# Nanobody variants against a dinitrogenase iron-molybdenum cofactor biosynthesis domain

The target was a dinitrogenase iron-molybdenum cofactor biosynthesis domain-containing protein from the FCB group.

Target sequence: MKIAIPLVSGKLSSHFGHCDQFGIYEIEENKIVSTKMENPPGHEPGALPKWLKENSVTLVLAGGMGSRAQNLFESFGIHVSIGVPSWTPEEIVKAYLEDKLPIGDNICDH

Starting nanobody, numbered sequentially along the chain: EVQLVESGGGLVQPGGSLRLSCAASRFTSSILYMYWVRQAPGKGLEWVSEIRILLGFTKYPDSVKGRFTISRDNAKNTLYLQMNSLRPEDTAVYYCAAGSSGKQRRENPEAIPYRGQGTLVTVSS

Co-folded model of the target and the binder:
């Protein structure tokens, strides 16, 4: 599976739409086997979920994301977790794999 | 909105087996965990299994470990609970549940945001 994390200054961005890079982490056998830093496409509606789908991303870990963006990810079959703290992406992915990541059940945010 | 519909409950003798099903529909992209929880007569909700949708990892409390197995059919979006070596204390209404967070979910199953209507399992001779 591949996990994408929106980043600002090397940490998870508190807002999905305000990031300078995406960290893309490939997971095999509960371990990180590949990491990439990618520049996202433009900010048109649907551009980010489409681009992430084309990179075979299955999960996005984000701080905040509006309901419209969440619906777009759903239409591309990409899972999203919101309420993730602004840690380094390595800390976030490790915590996720160990079932220690503080992911909120807050699905919708206005 | 997320819909969860349980089925497969019934009357079974001690030592018997039963398989519960949960048809899930209208899943949002934020659902990452599914659960079986149960409520015995006069008691609160008790967590009895967890599956992580993307990773496939499963967890069980000691009370059911080795007897209960959670599984998921991704193609049909259906969750299963195989219950073997059933005991009278397993008598409860069993609920399928879903959420996006691991925080306090096992210690407070009432906080899991989505839960079906339940299916009754009675273990009695």
């Amino acid at each position: 599976m591949k996990i994408a994390i929106p980043l600002v200054s090397g940490k998870l961005s508190s807002h999905f739409g305000h990031c300078d890079q995406f960290g893309i982490y490939e997971i095999e056998e509960n371990k990180i086997v590949s990491t990439k830093m990618e520049n996202p496409p433009g900010h048109e509606p649907g551009a980010l979920p489409k681009w992430l789908k084309e990179n075979s991303v299955t999960l996005v870990l984000a701080g905040g994301m509006g309901s419209r963006a969440q619906n777009l990810f759903e239409s591309f079959g990409i899972h999203v977790s919101i309420g993730v703290p602004s840690w380094t992406p390595e800390e976030i992915v490790k915590a996720y794999l160990e079932d220690k990541l503080p992911i909120g059940d807050n699905i919708c945010d206005h | 909105e997320v819909q969860l519909v349980e089925s497969g409950g019934g009357l079974v003798q001690p030592g018997g087996s039963l398989r519960l099903s949960c048809a899930a529909s209208r899943f949002t992209s934020s659902i990452l965990y599914m659960y079986w929880v149960r409520q015995a007569p006069g008691k609160g909700l008790e967590w009895v299994s967890e599956i992580r949708i993307l990773l496939g990892f499963t967890k069980y409390p000691d009370s059911v470990k080795g007897r209960f197995t959670i599984s998921r059919d991704n193609a049909k979006n259906t969750l299963y609970l195989q219950m073997n070596s059933l005991r009278p204390e397993d008598t409860a209404v069993y609920y399928c549940a879903a959420g996006s967070s691991g925080k306090q979910r096992r210690e407070n199953p009432e906080a899991i945001p989505y839960r079906g209507q339940g299916t009754l399992v009675t273990v009695s001779s």

All structures and binding outcomes came from a prediction model's assessment of each variant's interface, and none was measured.

## Contacts across the three loops

Round 1 made S29->N/G102->D/R105->L in the starting nanobody, the first template. Only S29 had steady contacts, lying against target E74 and H79 and pairing backbones with V80. The variant ranked lower and could not be placed reliably, perhaps because asparagine crowded that pairing.

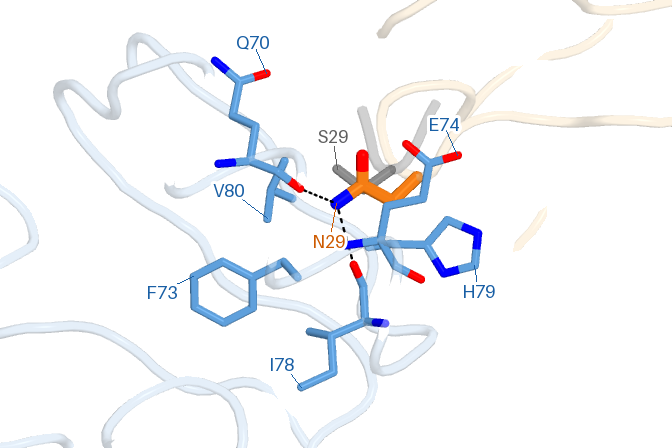
S29->N near target E74, H79 and V80, with the old side chain gray, the new one orange and target residues blue. Here and below, any dashes link polar atoms that lie close in one sampled model; the description keeps to bonds found in a majority of the models.

Round 2 tried L32->I/R52->N/L54->I. The leucines shared target L59 and H79, while R52 hydrogen-bonded to the backbone of target Y96. The variant was predicted to bind worse, with no dependable pose to show which change mattered.

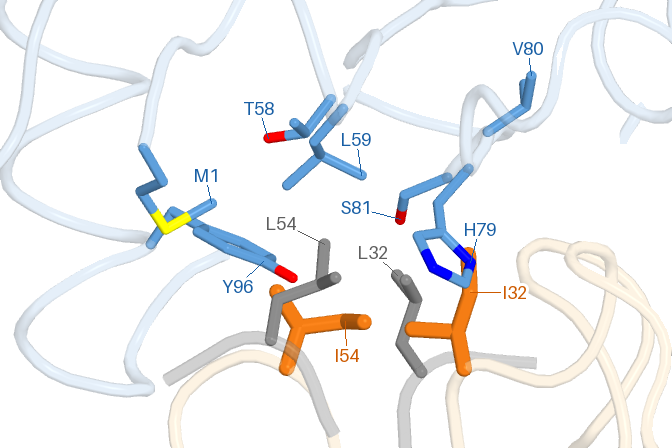
L32->I/L54->I near target M1, L59, H79 and S81.

Round 3 applied just R52->N/L54->I, altering the contact with target Y96 and the leucine covering target M1, L59 and H79. It also ranked lower and lacked a clear pose, so a loss did not require L32->I.

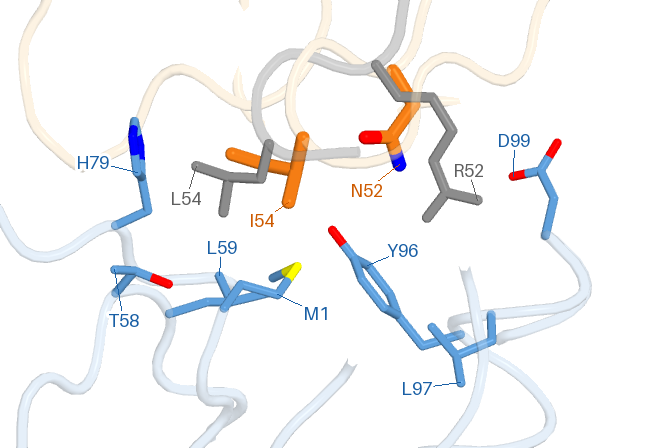
R52->N/L54->I near target M1, L59, H79 and Y96.

Round 4 introduced S101->R/K103->R in CDR3, where S101 rested on target I103 and K103 had no steady partner. The variant was predicted to bind more tightly and became the template. R101 retained the packing, hydrogen-bonded to the backbone of target G104 and formed a salt bridge with D105. Its reach and positive charge probably suited this acidic loop, although R103, which grazed target D99, may have contributed.

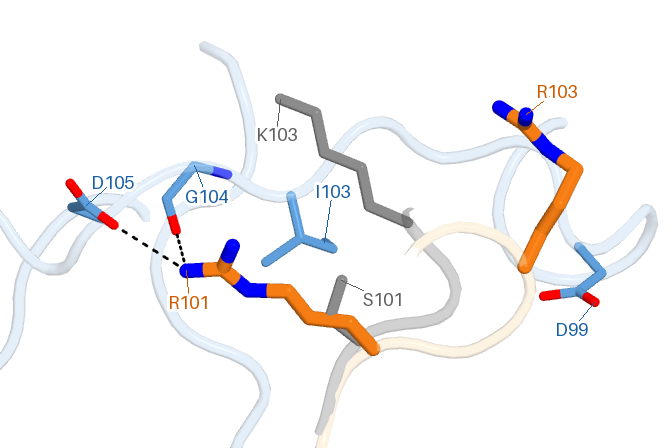
S101->R/K103->R near target D99, I103, G104 and D105.

## The strand surface and the acidic loop

Round 5 made L32->N/L54->G/Q104->L. The leucines covered the target's strands around L59 and H79, and Q104 now packed against target I103 and bonded to its backbone. The variant ranked far lower, without a credible pose. Stripping the nonpolar cover from the strands was a plausible cause.

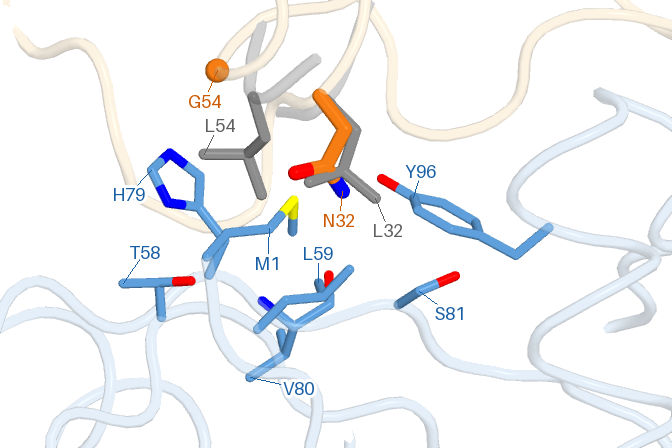
L32->N/L54->G near target M1, L59 and H79, with the variant laid onto the template's pose.

Round 6 tested S30->I/L32->V/R106->Y. S30 had brushed target V80, L32 had contacted target L59, H79 and S81, and R106 had formed a salt bridge with target D99. Predicted binding was much weaker and the placement uncertain, possibly because tyrosine could not replace the charge pair.

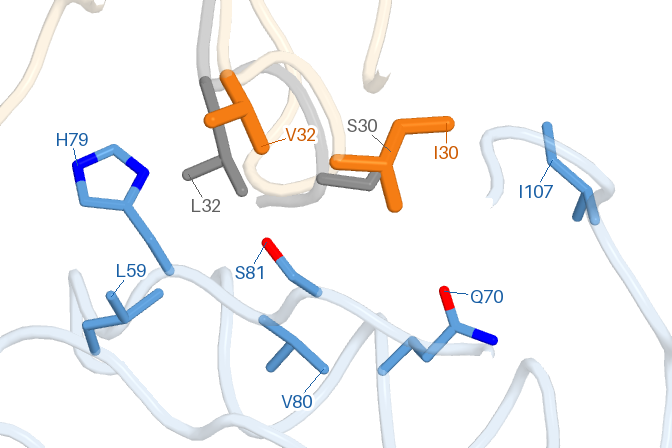
S30->I/L32->V near target L59, H79, V80 and S81.

Round 7 combined F27->N/R52->S/Q104->V. F27 had grazed target E74, R52 had bonded to the backbones of target Y96 and L97, and Q104 to that of target I103. The variant underperformed badly in silico. No reliable pose emerged, though the shorter side chains may have forfeited those hydrogen bonds.

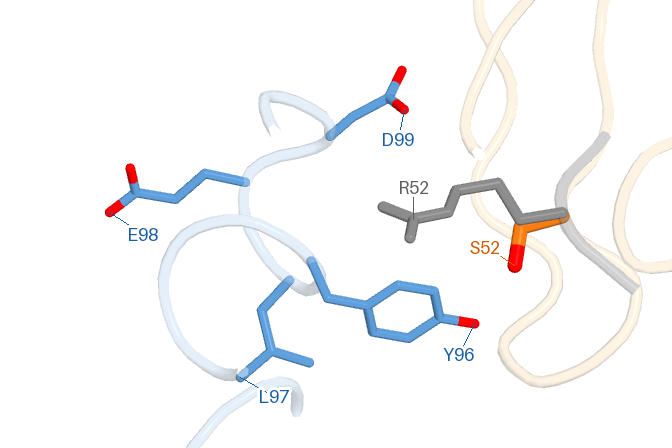
R52->S near target Y96, L97 and D99, with the variant laid onto the template's pose.

Round 8, R52->E/R101->Y, replaced the arginines that engaged target Y96, L97 and D99 and the I103 to D105 stretch. It ranked worse. The pose shifted, with E52 bonding to target Y96 and Y101 lying on target I82. Binder K59 gained a salt bridge to target D99, but S29 lost its backbone pairing with target V80. Losing that pairing and the bridge to target D105 may have outweighed the gains.

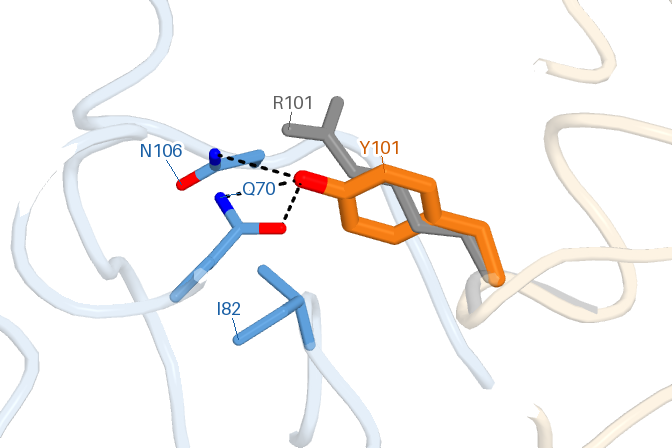
R101->Y near target Q70, I82 and N106, with the old binder laid onto the new pose.

Round 9 paired L54->I/R101->H, changing the cover over target M1, L59 and H79 and the partner of target D105. The variant was predicted to bind far more weakly and had no settled pose. Isoleucine branches closer to the backbone and histidine is mostly neutral, so both shape and charge may have suffered.

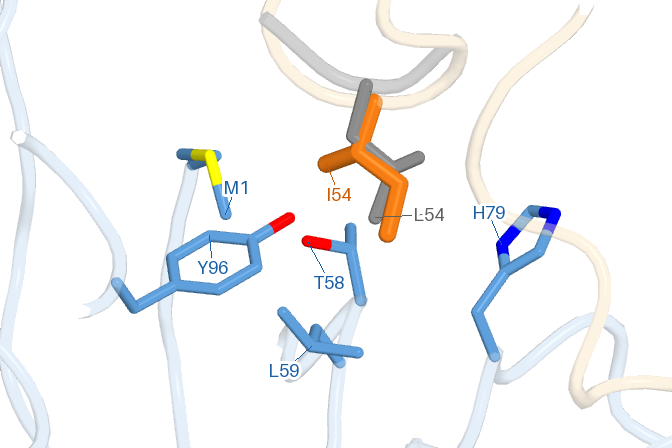
L54->I near target M1, L59 and H79.

Round 10 made R52->N/Q104->Y, replacing side chains bonded to the target backbone at Y96, L97 and I103. It ranked lower. N52 hydrogen-bonded to target Y96, but Y104 found no steady partner. Binder R101 left target I103, G104 and D105 to join binder K59 at target D99, suggesting that Q104 had helped position CDR3.

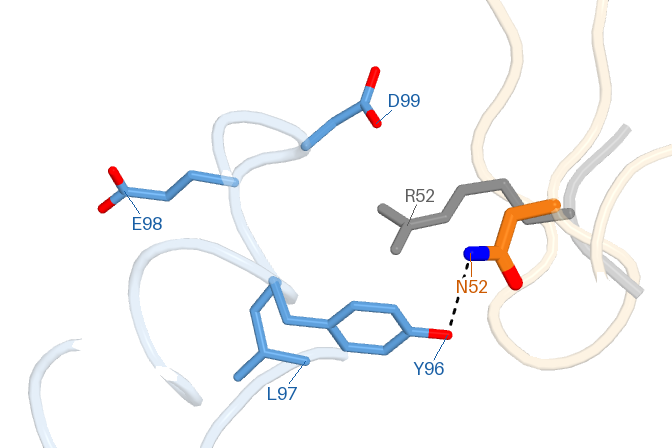
R52->N near target Y96, L97 and D99.

Round 11 tried R52->S/L54->Y/R106->Y, at positions facing target Y96 and L97, the strand surface and D99, respectively. The variant ranked far worse and could not be placed with confidence. An oversized ring at 54 or the removal of positive charge could have been responsible.

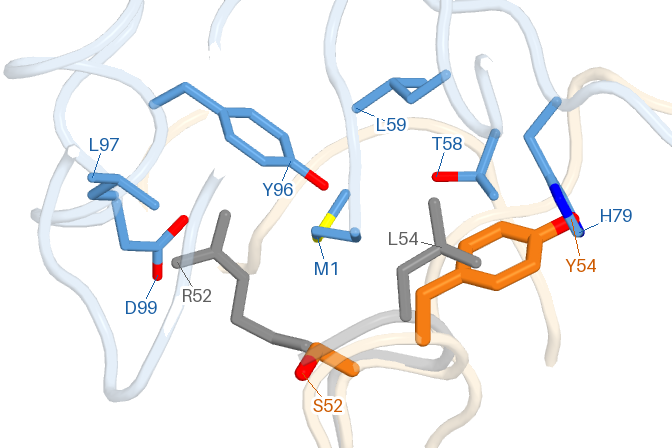
R52->S/L54->Y near target M1, L59, H79 and Y96, with the variant laid onto the template's pose.

Round 12, L32->I/R106->G, altered the contact with target L59, H79 and S81 and the salt bridge to D99. Predicted binding was much worse, with no trustworthy pose. Glycine could not make that bridge and may also have loosened CDR3.

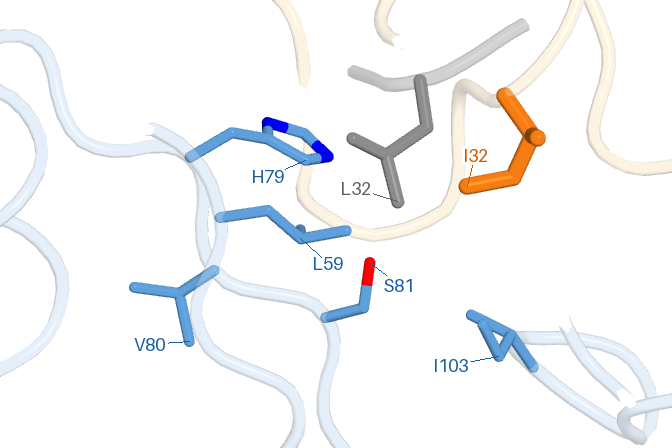
L32->I near target L59, H79 and S81.

Round 13 introduced S29->Q/L54->Q/R106->N. S29 had contacted target Q70, E74 and V80, L54 the strand surface, and R106 target D99. The variant strongly underperformed in silico. Its pose was unresolved, but a polar amide at 54 probably suited target M1 and L59 poorly, and asparagine offered D99 no charge.

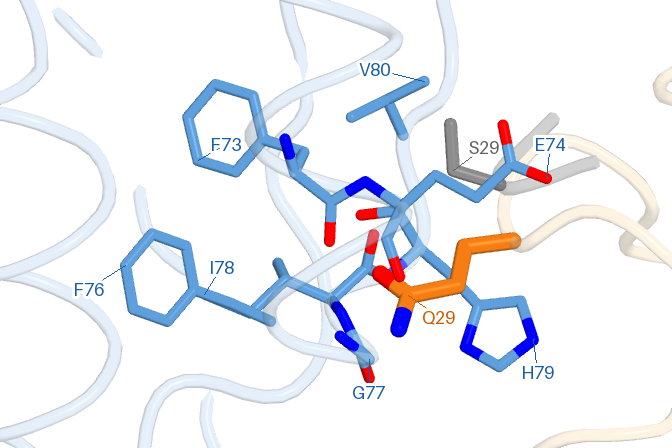
S29->Q near target E74, H79 and V80, with the variant laid onto the template's pose.

Round 14 made Y33->I/L54->I/R101->Y. Y33 had hydrogen-bonded to target D99, while L54 and R101 held the target's strands and D105. The variant ranked far lower and lacked a reliable pose, perhaps because contacts in all three binder loops were disturbed together.

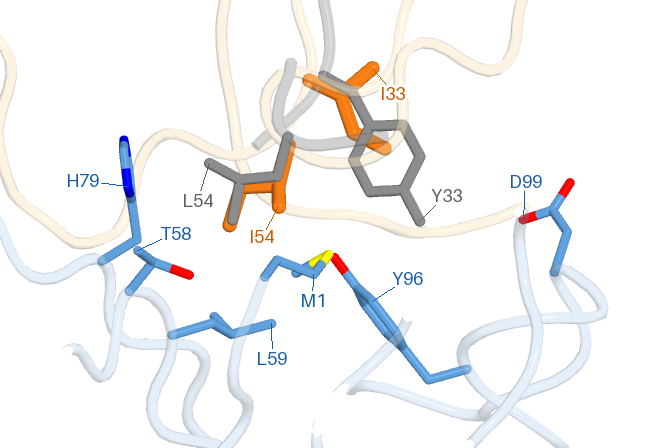
Y33->I/L54->I near target M1, L59, H79 and D99.

## The rim of the interface

Round 15 tested F57->T alone, at a CDR2 position that lay against target N30. The variant outperformed the template in silico and replaced it. T57 made no steady target contact, so the contacts did not explain the gain. A small polar residue may simply have suited this edge better.

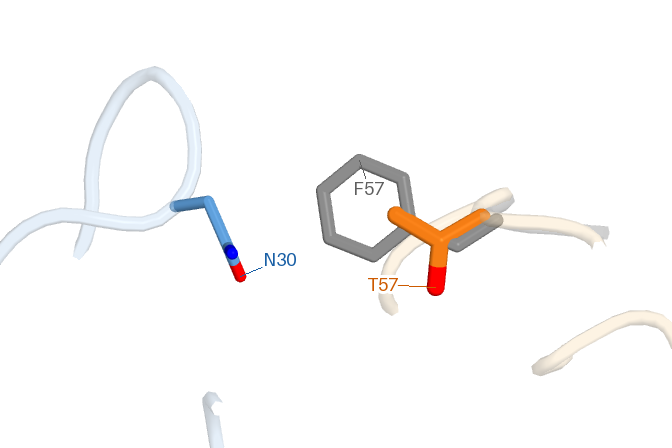
F57->T near target N30.

Round 16 made F27->K, where the ring only skimmed target E74. The variant ranked about the same and was not kept. Lysine also just skimmed that glutamate, forming no salt bridge, which suggested a peripheral position.

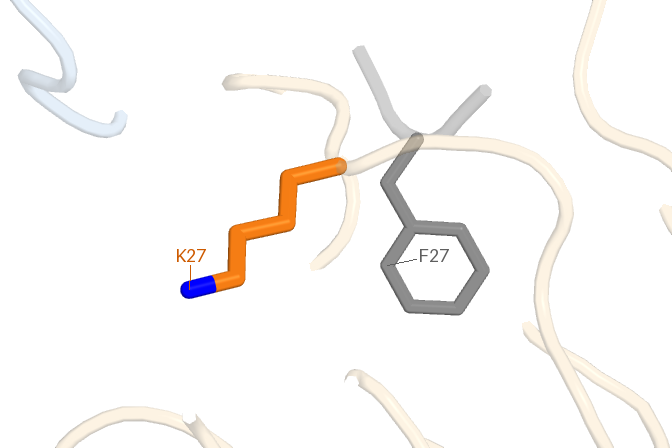
F27->K, with no target residue close enough to be drawn.

## Around target H79, Y96 and I103

Round 17 combined L54->S/R101->Y, replacing the partners of target M1, L59 and H79 and of I103 to D105. The variant was predicted to bind much more weakly, and its placement was doubtful. Serine probably offered too little nonpolar surface, while tyrosine lacked arginine's charge.

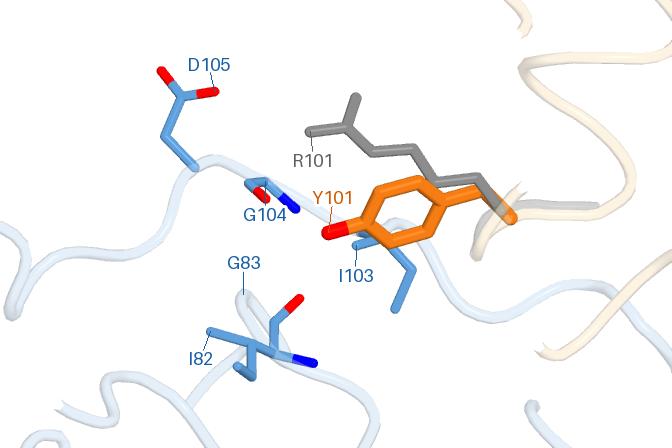
R101->Y near target I103, G104 and D105, with the variant laid onto the template's pose.

Round 18 tried R52->N/I53->L/Q104->Y. R52 had engaged target Y96, L97 and D99, I53 had brushed target H79, and Q104 had held target I103. The variant ranked far worse, with no convincing pose. The drop exceeded that in round 10, which could reflect I53->L, although the template also differed.

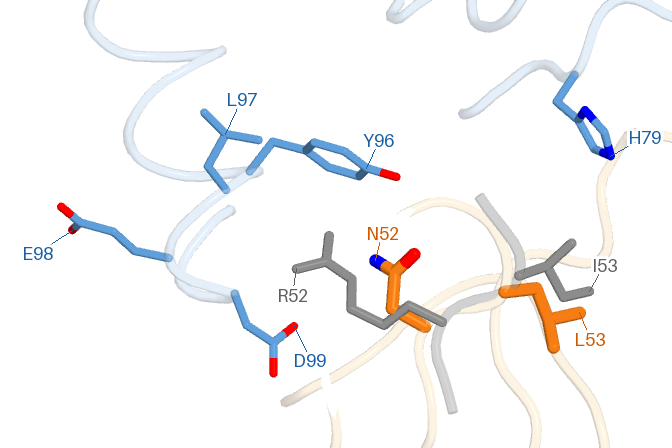
R52->N/I53->L near target H79, Y96, L97 and D99.

Round 19 made S30->T/L32->I/R52->D. S30 had grazed target V80, L32 had covered target L59, H79 and S81, and R52 had engaged target Y96, L97 and D99. The variant ranked higher and became the template. T30 lightly touched target Q70, V80 and I82, I32 kept only target H79, and D52 hydrogen-bonded to target Y96. Binder S29 gained a bond to the backbone of target Q70, while Y33 lost its bond to target D99. CDR1 may have seated better, but no single change could be credited. Evidently neither L32 nor R52 was indispensable.

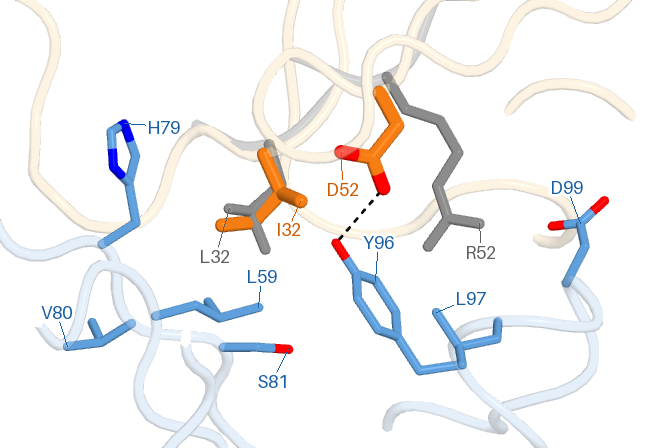
L32->I/R52->D near target L59, H79, Y96 and D99.

## The interface as a whole

The best design, from round 19, carried S30->T/L32->I/R52->D/F57->T/S101->R/K103->R. It ranked far higher than the start, and its interface was predicted with moderate confidence.

Its sequence: EVQLVESGGGLVQPGGSLRLSCAASRFTSTIIYMYWVRQAPGKGLEWVSEIDILLGTTKYPDSVKGRFTISRDNAKNTLYLQMNSLRPEDTAVYYCAAGSRGRQRRENPEAIPYRGQGTLVTVSS

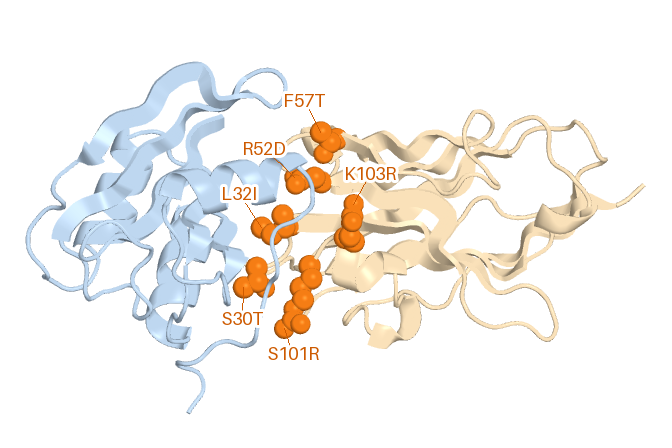
The final complex, with the target pale blue, the binder pale orange and side chains that differ from the start as orange spheres.

The predictions favored a binder with nonpolar cover for the target's strands and neighboring helix: L54 on target M1, L59 and H79, L55 on target M1, Y96 and L97, and leucine or isoleucine at 32 against target H79. Along the acidic loop they favored long polar side chains, with R101 and R106 pairing with target D105 and D99, and Q104 bonding to the backbone of target I103. In CDR1, a small serine at 29 accompanied backbone pairing with target V80. Threonine was preferred to phenylalanine at 57, and position 52 could hold arginine or, with its accompanying changes, aspartate.

The predictions disfavored enlarging binder S29, reshaping L54 or making it polar, replacing Q104 with a nonpolar or aromatic residue, and removing the charge of R101 or R106. These changes were only tested in combinations, and L55 was never varied, so the needs of those individual positions remained inferences.